The starting design was a 94-residue helical minibinder, modelled against a bacterial DUF6841 domain-containing protein.

Target sequence: MNLLRRLKFLFLVLLIAGTAAGQAEAETSDVMALATLDRFMHAFNDQDIKAWAATLHYPHVRFASSQVMIYDSATSFQDRSVFPALQATGWHHSLWTSRTITLSSDTKVHIDTEFERQNANNHTIGRYRSLYIVTKKDGHWGIQARSSLAP

Starting binder: GMTFQDIDKLNISAEEKKELGQKFAEKYAKEILENGSFDAIVNLIAVTVKYAGKEEAKDFFFEFAKEIKSEEARNYFLNRVYSFYGGKAPYYYR

This is the structural model for those sequences.
């Protein structure tokens, strides 16, 4: 049986309504929120500031280094270059090492993360915990806020 | 363009919404197999979980991954599936 026929069969199974429907919606939100973090990390590693800004919702709030930073727009986010500052530390790329969903609804997901900063030889130069709050607005998922222990 | 997320906005029956969800899932599956599209990977997983069920879709996702020709796309797909079904498993973009 080919894969498309298997896919069609999968959708023929009768779904029990009620609690199952609410659980399915929350599980869909988890998939979309995790994918948003993937796009964030991919754009960040590519140093694509425009694509990186596009993964956020605005106003975007960052709590880090004893500061509350509020970015009102993608434009205000893009007028700061973090990449030379990071590269001065030996940074080459980052990766998610852990992502745990701690709150989930149809419009909001909280993700407790751990990520590493690595040099060009794939040696870890820092490991950090951060909380990401991802929201759905007008059918689009974006990172609304993050709280980071990263410098 | 219209995505599966717009289905709920339609004034149609639950059965008709499930049928549209299935058609979107086929579209995304073809896009993954033809182009290795990361957006299609996310959308296939999300629409199938929403309209066919998380536990019902599990075996299909692991079998589907075997047919993805691009190693990069296949690894991304598997990492998404492992993270979703295995909970706190490490997750890497490659």
């Amino acid at each position: 049986m080919n894969l498309l026929r298997r896919l069609k069969f999968l959708f023929l199974v009768l779904l029990i309504a009620g609690t199952a429907a609410g659980q399915a919606e929350a599980e869909t939100s988890d998939v979309m929120a995790l994918a948003t973090l993937d796009r964030f990390m991919h754009a960040f590693n590519d140093q694509d500031i425009k694509a990186w800004a596009a993964t956020l919702h605005y106003p975007h709030v960052r709590f880090a280094s004893s500061q509350v930073m509020i970015y009102d727009s993608a434009t205000s986010f893009q007028d700061r270059s973090v990449f030379p500052a990071l590269q001065a530390t030996g940074w080459h790329h980052s990766l998610w090492t852990s992502r745990t969903i701690t709150l989930s609804s149809d419009t909001k997901v909280h993700i407790d993360t751990e990520f590493e900063r690595q040099n060009a030889n794939n040696h870890t130069i820092g490991r950090y915990r951060s909380l990401y709050i991802v929201t759905k607005k007008d059918g689009h998922w974006g990172i609304q806020a993050r709280s980071s222990l990263a410098p | 363009g219209m995505t599966f997320q717009d289905i709920d906005k339609l004034n149609i029956s639950a059965e008709e919404k499930k049928e549209l969800g299935q058609k979107f899932a086929e579209k995304y599956a073809k896009e993954i197999l033809e182009n290795g599209s990361f957006d299609a990977i996310v959308n296939l997983i999300a629409v199938t979980v929403k309209y066919a069920g998380k536990e019902e879709a599990k075996d299909f996702f692991f079998e589907f991954a075997k047919e993805i020709k691009s190693e990069e796309a296949r690894n991304y797909f598997l990492n998404r599936v492992y993270s979703f079904y295995g909970g706190k498993a490490p997750y890497y973009y490659r």

All structures here were computed, and every effect reflects a prediction about the interface, with nothing measured.

The binder sat across two helical stretches of the target. Its helices 2 to 4 gathered around the target's greasy N-terminal residues L3, L7, L10 and F11. Its helices 3 and 5 covered target V31, M32, L34 and A35, a nonpolar strip flanked by E25 and E27 at one end and D38 and R99 at the other. This was the first working design, the one to which substitutions were applied and against which they were judged.

## Round 1: A29L and A57S

Together, A29L and A57S left predicted binding essentially unchanged. Before and after, binder position 29 in helix 2 only grazed target L4 and L7, and position 57 in helix 4 only grazed target L10. Neither became a real packing partner, which may explain the indifference. The pair was not kept.

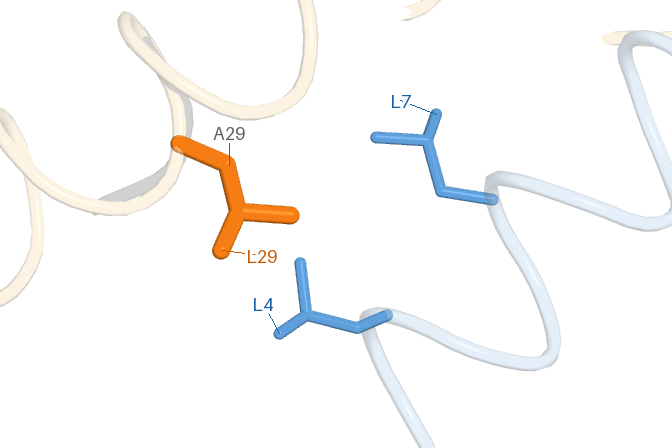
A29L beside target L4 and L7, with the old side chain gray, the new one orange and target residues blue. Here and below, any dashes link polar atoms that lie close in one sampled model; some don't hold up in repeat predictions, and the text doesn't count them.

## Round 2: A29E and N43D

The variant carrying A29E and N43D was predicted to bind worse and was dropped. Binder A29 had lain at the edge of target L4 and L7, and N43, in helix 3, at the edge of target M32. Carboxylates are poor neighbours for such nonpolar groups, but the variant could not be placed reliably, so that explanation remained a guess.

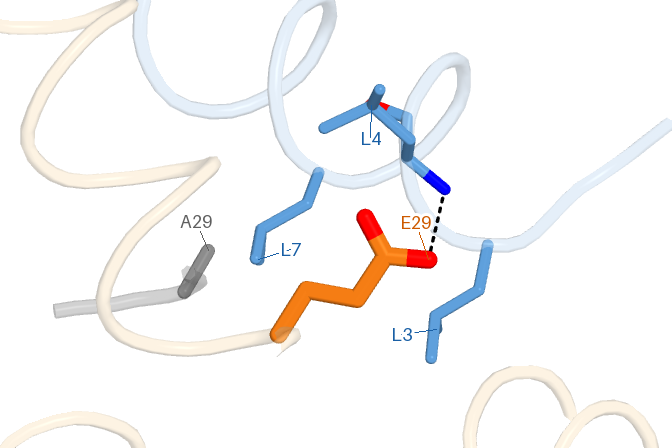
A29E with target L3, L4 and L7.

## Round 3: A46Q and Y93N

A46Q with Y93N was expected to hurt binding. In the working design, A46 of helix 3 rested against target V31, while Y93 in the binder's tail packed against target H42 and hydrogen-bonded to it. No dependable complex emerged for the variant, which was discarded. Glutamine may have crowded the valine, or asparagine may have fallen short of the histidine.

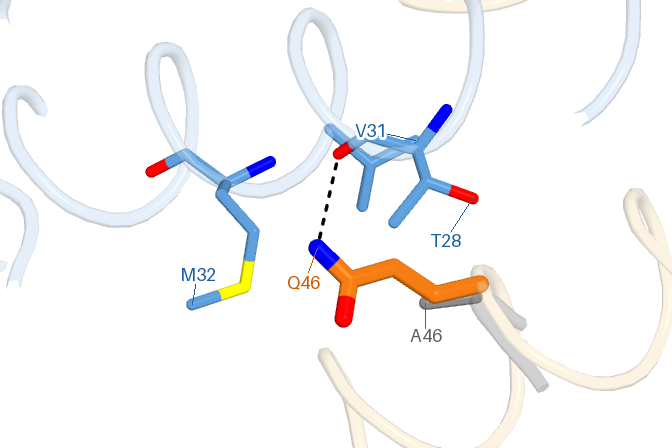
A46Q near target T28, V31 and M32.

## Round 4: F60M and S83Y

With F60M and S83Y, the binder was predicted to bind worse, and neither was retained. Its F60, in helix 4, had lain across target L3, L7 and L10, while S83 in helix 5 just reached target L34. Losing the rigid ring or adding bulk at 83 could have been responsible, but the new pose was too uncertain to tell.

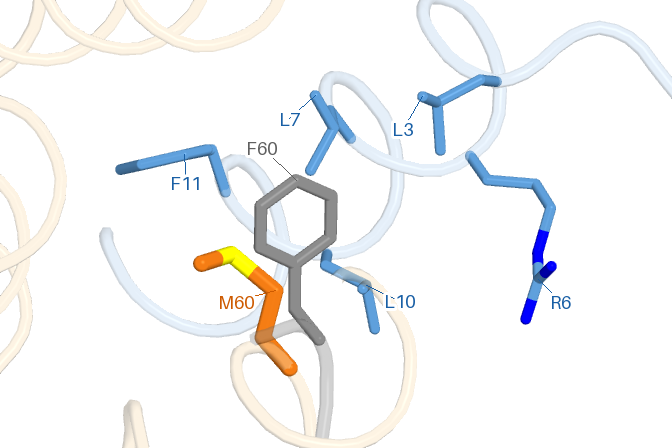
F60M among target L3, R6, L7, L10 and F11.

## Round 5: E26S and V49M

E26S and V49M made no appreciable difference to predicted binding. Binder E26 in helix 2 gave up its packing and salt bridge with target K8, leaving a serine that brushed target L7. In helix 3, M49 skimmed target E27, as valine had, and now V31 too. The salt bridge therefore looked dispensable, though the working design stayed as it was.

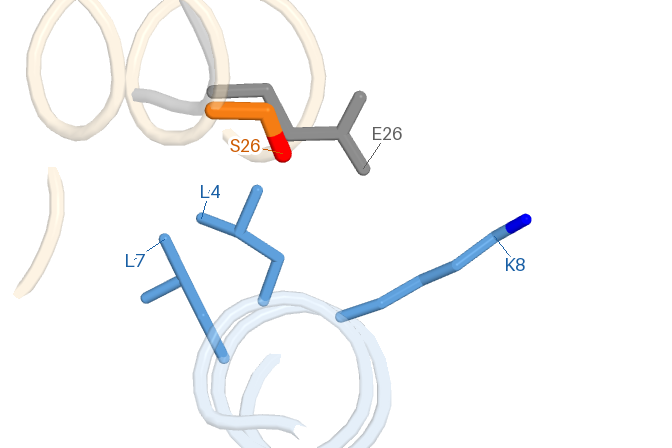
E26S alongside target L4, L7 and K8.

## Round 6: A46N and Y93S

The combination of A46N and Y93S was predicted to bind worse and was set aside. It again put an amide where binder A46 had met target V31, and removed the ring that had met target H42. With no trustworthy pose, and the same positions changed as in round 3, their contributions could not be separated.

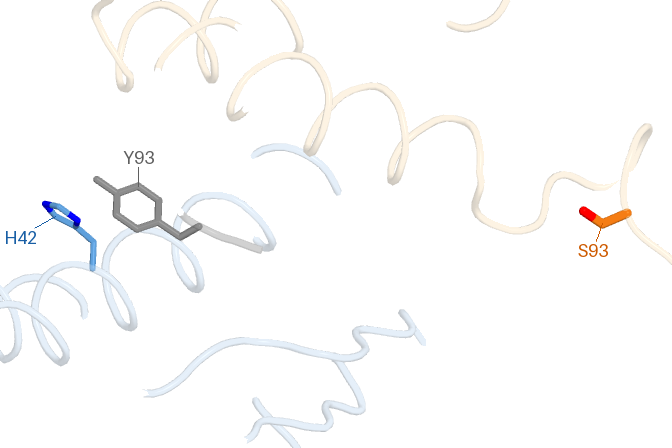
Y93S near target H42, with the variant laid onto the earlier design's pose.

## Round 7: A46Q and F60W

Pairing A46Q with F60W was expected to hurt. Both enlarged binder side chains that were already in contact, A46 with target V31 and F60 with the target's N-terminal leucines. Overfilling was a plausible cause, although the variant's placement was too doubtful to show it. The starting sequence remained the working design.

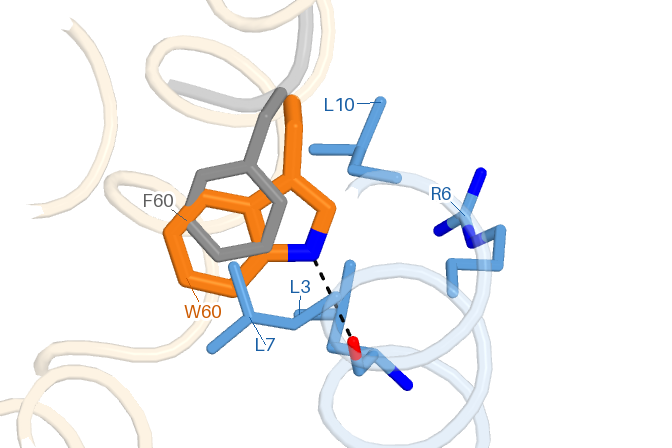
F60W with target L3, R6, L7 and L10.

## Round 8: L44F and R80L

L44F and R80L gave a design that was predicted to bind far better. In binder helix 3, L44 had hardly reached target L7, whereas phenylalanine packed against it. In helix 5, R80 had touched target L34, formed a salt bridge with D38 and hydrogen-bonded to the backbone of V31, but it also sat near the target's positive R99. Leucine kept only the L34 packing, and nearby binder S83 gained contact with target L34 and a hydrogen bond to R99.

Better nonpolar packing and relief of charge repulsion probably outweighed the lost polar bonds, though the gain could not be divided between the substitutions. Both entered the working design.

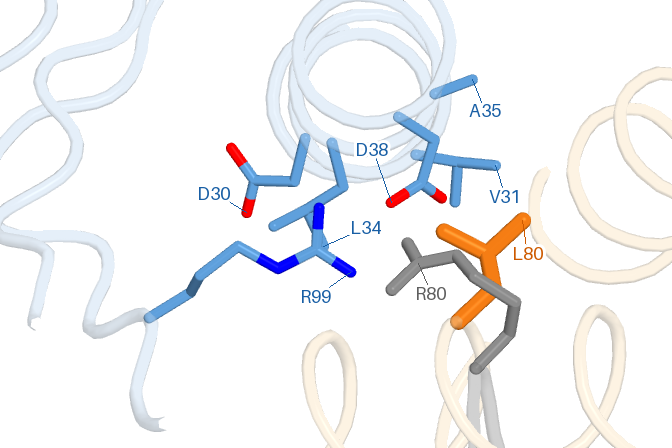
R80L surrounded by target D30, V31, L34, A35, D38 and R99.

## Round 9: A25F and A46V

Against the new working design, A25F with A46V was predicted to bind worse. Binder F25 in helix 2 added target L7 to alanine's contact with F11, and V46 spread from target V31 to T28 and M32. However, the pose shifted, and binder K18 lost its packing and hydrogen bond with target F11. The extra bulk seemed to displace the binder, and both alanines stayed.

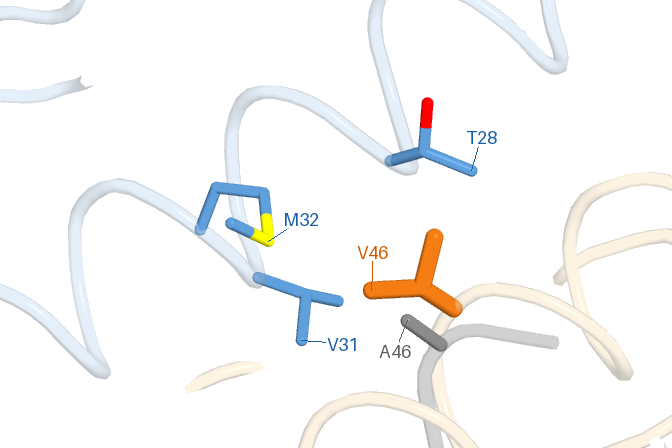
A46V against target T28, V31 and M32.

## Round 10: N79D and R94D

N79D and R94D were expected to hurt and were not adopted. In binder helix 5, D79 turned a glancing contact with target R99 into a salt bridge, but also approached target D38. At the binder's C-terminus, D94 lost arginine's faint contact with target L95. Repulsion from D38 may have cost more than the bridge returned, although the terminal change could also have mattered.

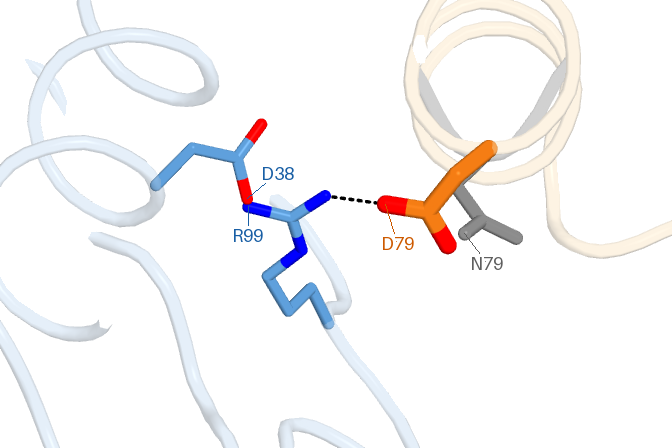
N79D with target D38 and R99.

## Round 11: F60L and A89N

Predicted binding held roughly level with F60L and A89N. Binder L60 still covered target R6, L7 and L10, losing only L3, while loop residue 89 gave up a marginal contact with target T97. An aromatic ring thus seemed unnecessary at 60 when leucine could do similar packing. Neither substitution was carried forward.

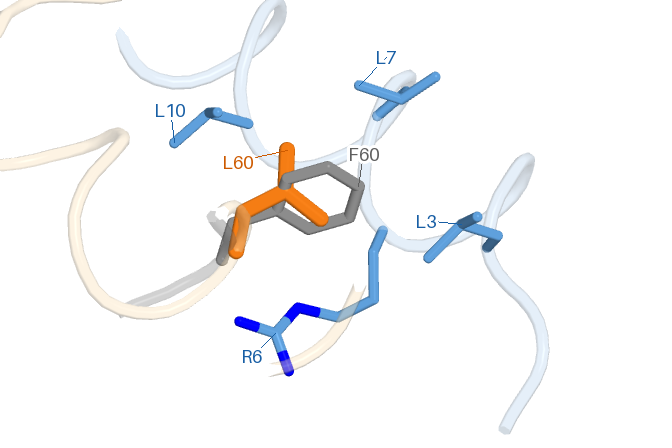
F60L beside target L3, R6, L7 and L10.

## Round 12: L80H and F84M

The L80H and F84M variant was predicted to bind far worse and was rejected. Binder H80 kept the contact with target L34, added A35 and hydrogen-bonded to D38. One turn along, F84 had covered target E27, D30 and V31, whereas methionine merely brushed V31 and L34. Binder S83 also lost its hydrogen bond to target R99. New polar bonds apparently could not compensate for the missing phenyl ring, a more polar residue at 80, or both.

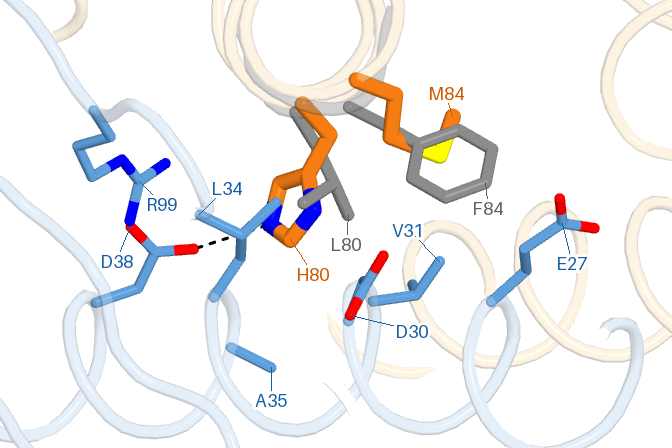
L80H and F84M facing target E27, D30, V31, L34, A35, D38 and R99.

## Round 13: K50R and G87S

K50R with G87S was expected neither to help nor to hurt. Position 50 in binder helix 3 traded a salt bridge with target E25 for packing against A24, and loop position 87 had no persistent target contact either way. Here was another salt bridge that appeared replaceable. The working design was left alone.

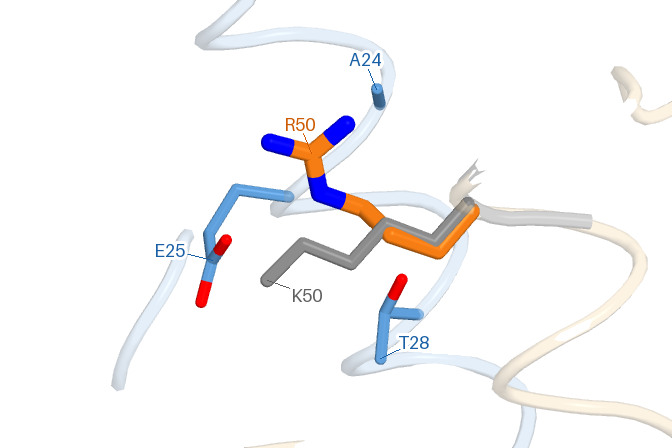
K50R near target A24, E25 and T28.

## Round 14: D8E and F84H

D8E and F84H were expected to hurt badly, and both were dropped. In binder helix 1, E8 no longer lay close to target E25 as aspartate had, which should have been harmless. Binder H84 still met target E27 and V31 but lost D30. That modest contact change hardly explained so large a decline. Taken with round 12, it suggested that phenylalanine's hydrophobic face mattered, although position 84 was never changed alone.

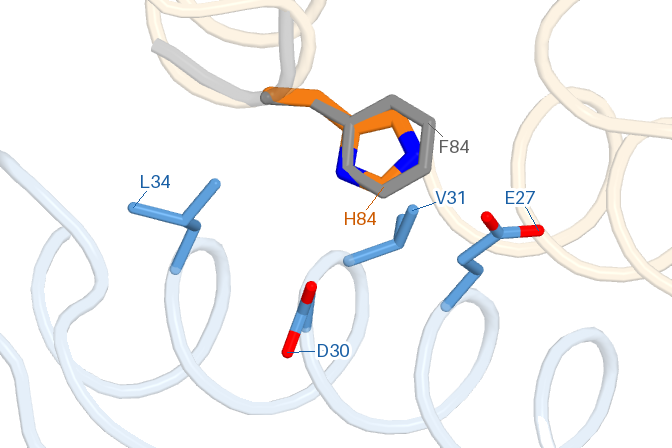
F84H against target E27, D30, V31 and L34.

## Round 15: E55K and E72K

The charge reversals E55K and E72K left predicted binding about where it was. These positions, in binder helices 4 and 5, made no lasting contact with the target in either form, so their charge probably mattered little. The glutamates were retained.

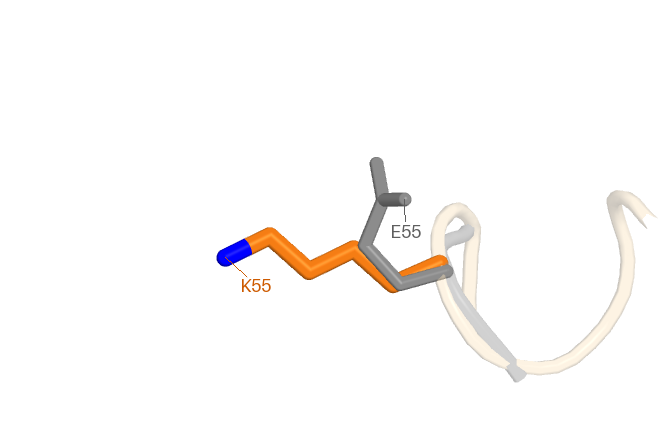
E55K, with no target residue close enough to be drawn.

## Round 16: A46L and R94Q

A binder with A46L and R94Q was predicted to bind worse and went no further. Its L46 reached target T28 as well as V31, but its V42 came away from target M32 and A35. Binder Q94 lost the slight contact with target L95. As in round 9, a larger residue at 46 gained contacts locally while others disappeared, as though it acted as a wedge.

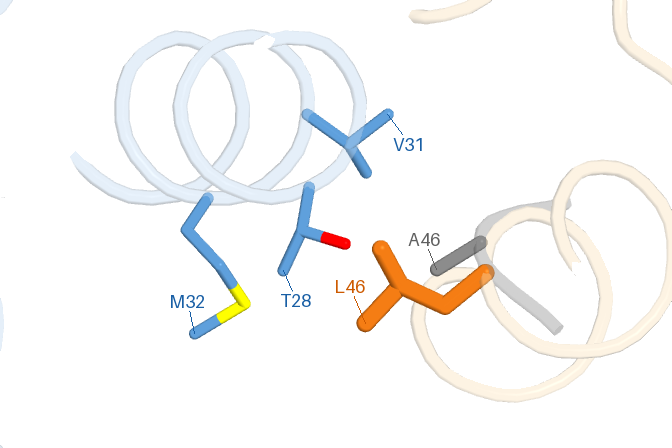
A46L with target T28, V31 and M32.

## Round 17: A29L and G86F

A29L together with G86F was predicted to bind better. Neither original residue had a stable target contact in the working design. Afterwards binder L29 only grazed target L7, and F86, at the end of helix 5, still had no steady partner. The gains lay elsewhere: binder G87 made a backbone-to-backbone hydrogen bond with target R99, binder A89 packed against target W96, and binder V49 against target E27.

Replacing a flexible glycine may have settled the following loop against the target's strand. A29L had brought no gain in round 1, but with a different partner and background, so the credit remained uncertain. Both joined the working design.

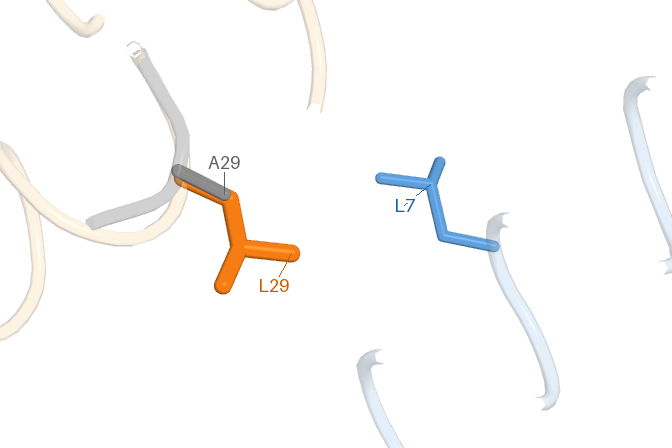
A29L next to target L7.

## Round 18: A57L and L80R

With A57L and L80R, the design was predicted to bind far worse, and neither was kept. Binder position 57 remained at the fringe of target L10. Arginine at 80 exchanged packing with target L34 for A35 and D38 and restored the D38 salt bridge, but again lay close to target R99. Binder S83 lost its packing with that arginine, binder F84 left target L34, and binder A89 lost a backbone hydrogen bond to target T97. Mirroring round 8, this pointed to R80 as the likelier cause.

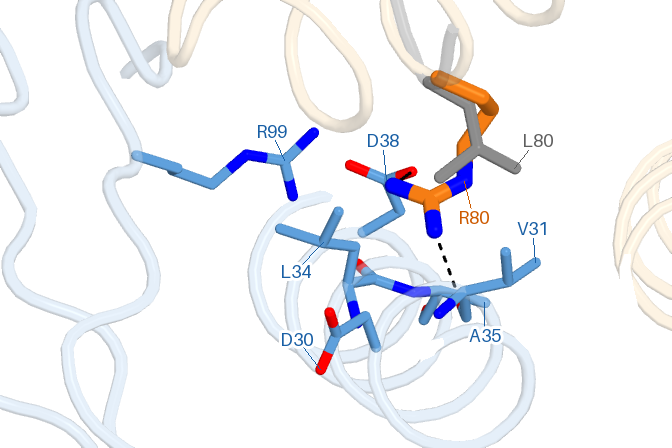
L80R among target D30, V31, L34, A35, D38 and R99.

## The resulting design

The best design came from round 17. It carried A29L, L44F, R80L and G86F, and was predicted to bind far better than the start, with a confidently modelled interface.

Final binder: GMTFQDIDKLNISAEEKKELGQKFAEKYLKEILENGSFDAIVNFIAVTVKYAGKEEAKDFFFEFAKEIKSEEARNYFLNLVYSFYFGKAPYYYR

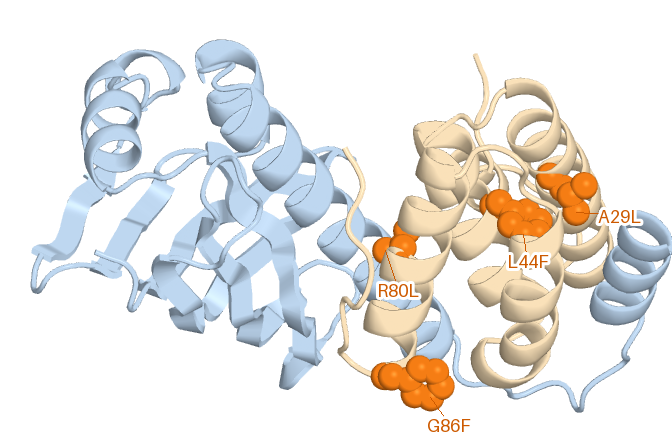
The whole final complex, with the target pale blue, the binder pale orange and side chains that differ from the start as orange spheres.

The predictions favored nonpolar coverage of both target helices. The strongest evidence concerned binder helix 5, with leucine at 80 against target L34 and phenylalanine at 84 over target V31 and its neighbours. The target's N-terminal leucines were well served by phenylalanine at binder position 44 and phenylalanine or leucine at 60. Position 46, facing target V31, did best as alanine. The favored design also had serine at 83 bonded to target R99, and a loop lying along the target's strand through backbone hydrogen bonds from G87 and A89.

Because substitutions came in pairs, these preferences were inferences. The predictions argued against arginine or histidine at binder position 80, methionine or histidine at 84, and added bulk at 46. More tentatively, they disfavored acids at 29, 43 or 79 and the loss of tyrosine at 93. Salt bridges to target K8 and E25 seemed optional, and beside target D38 and R99, where a charge attracted to one risked repelling the other, they favored an uncharged side chain that fitted.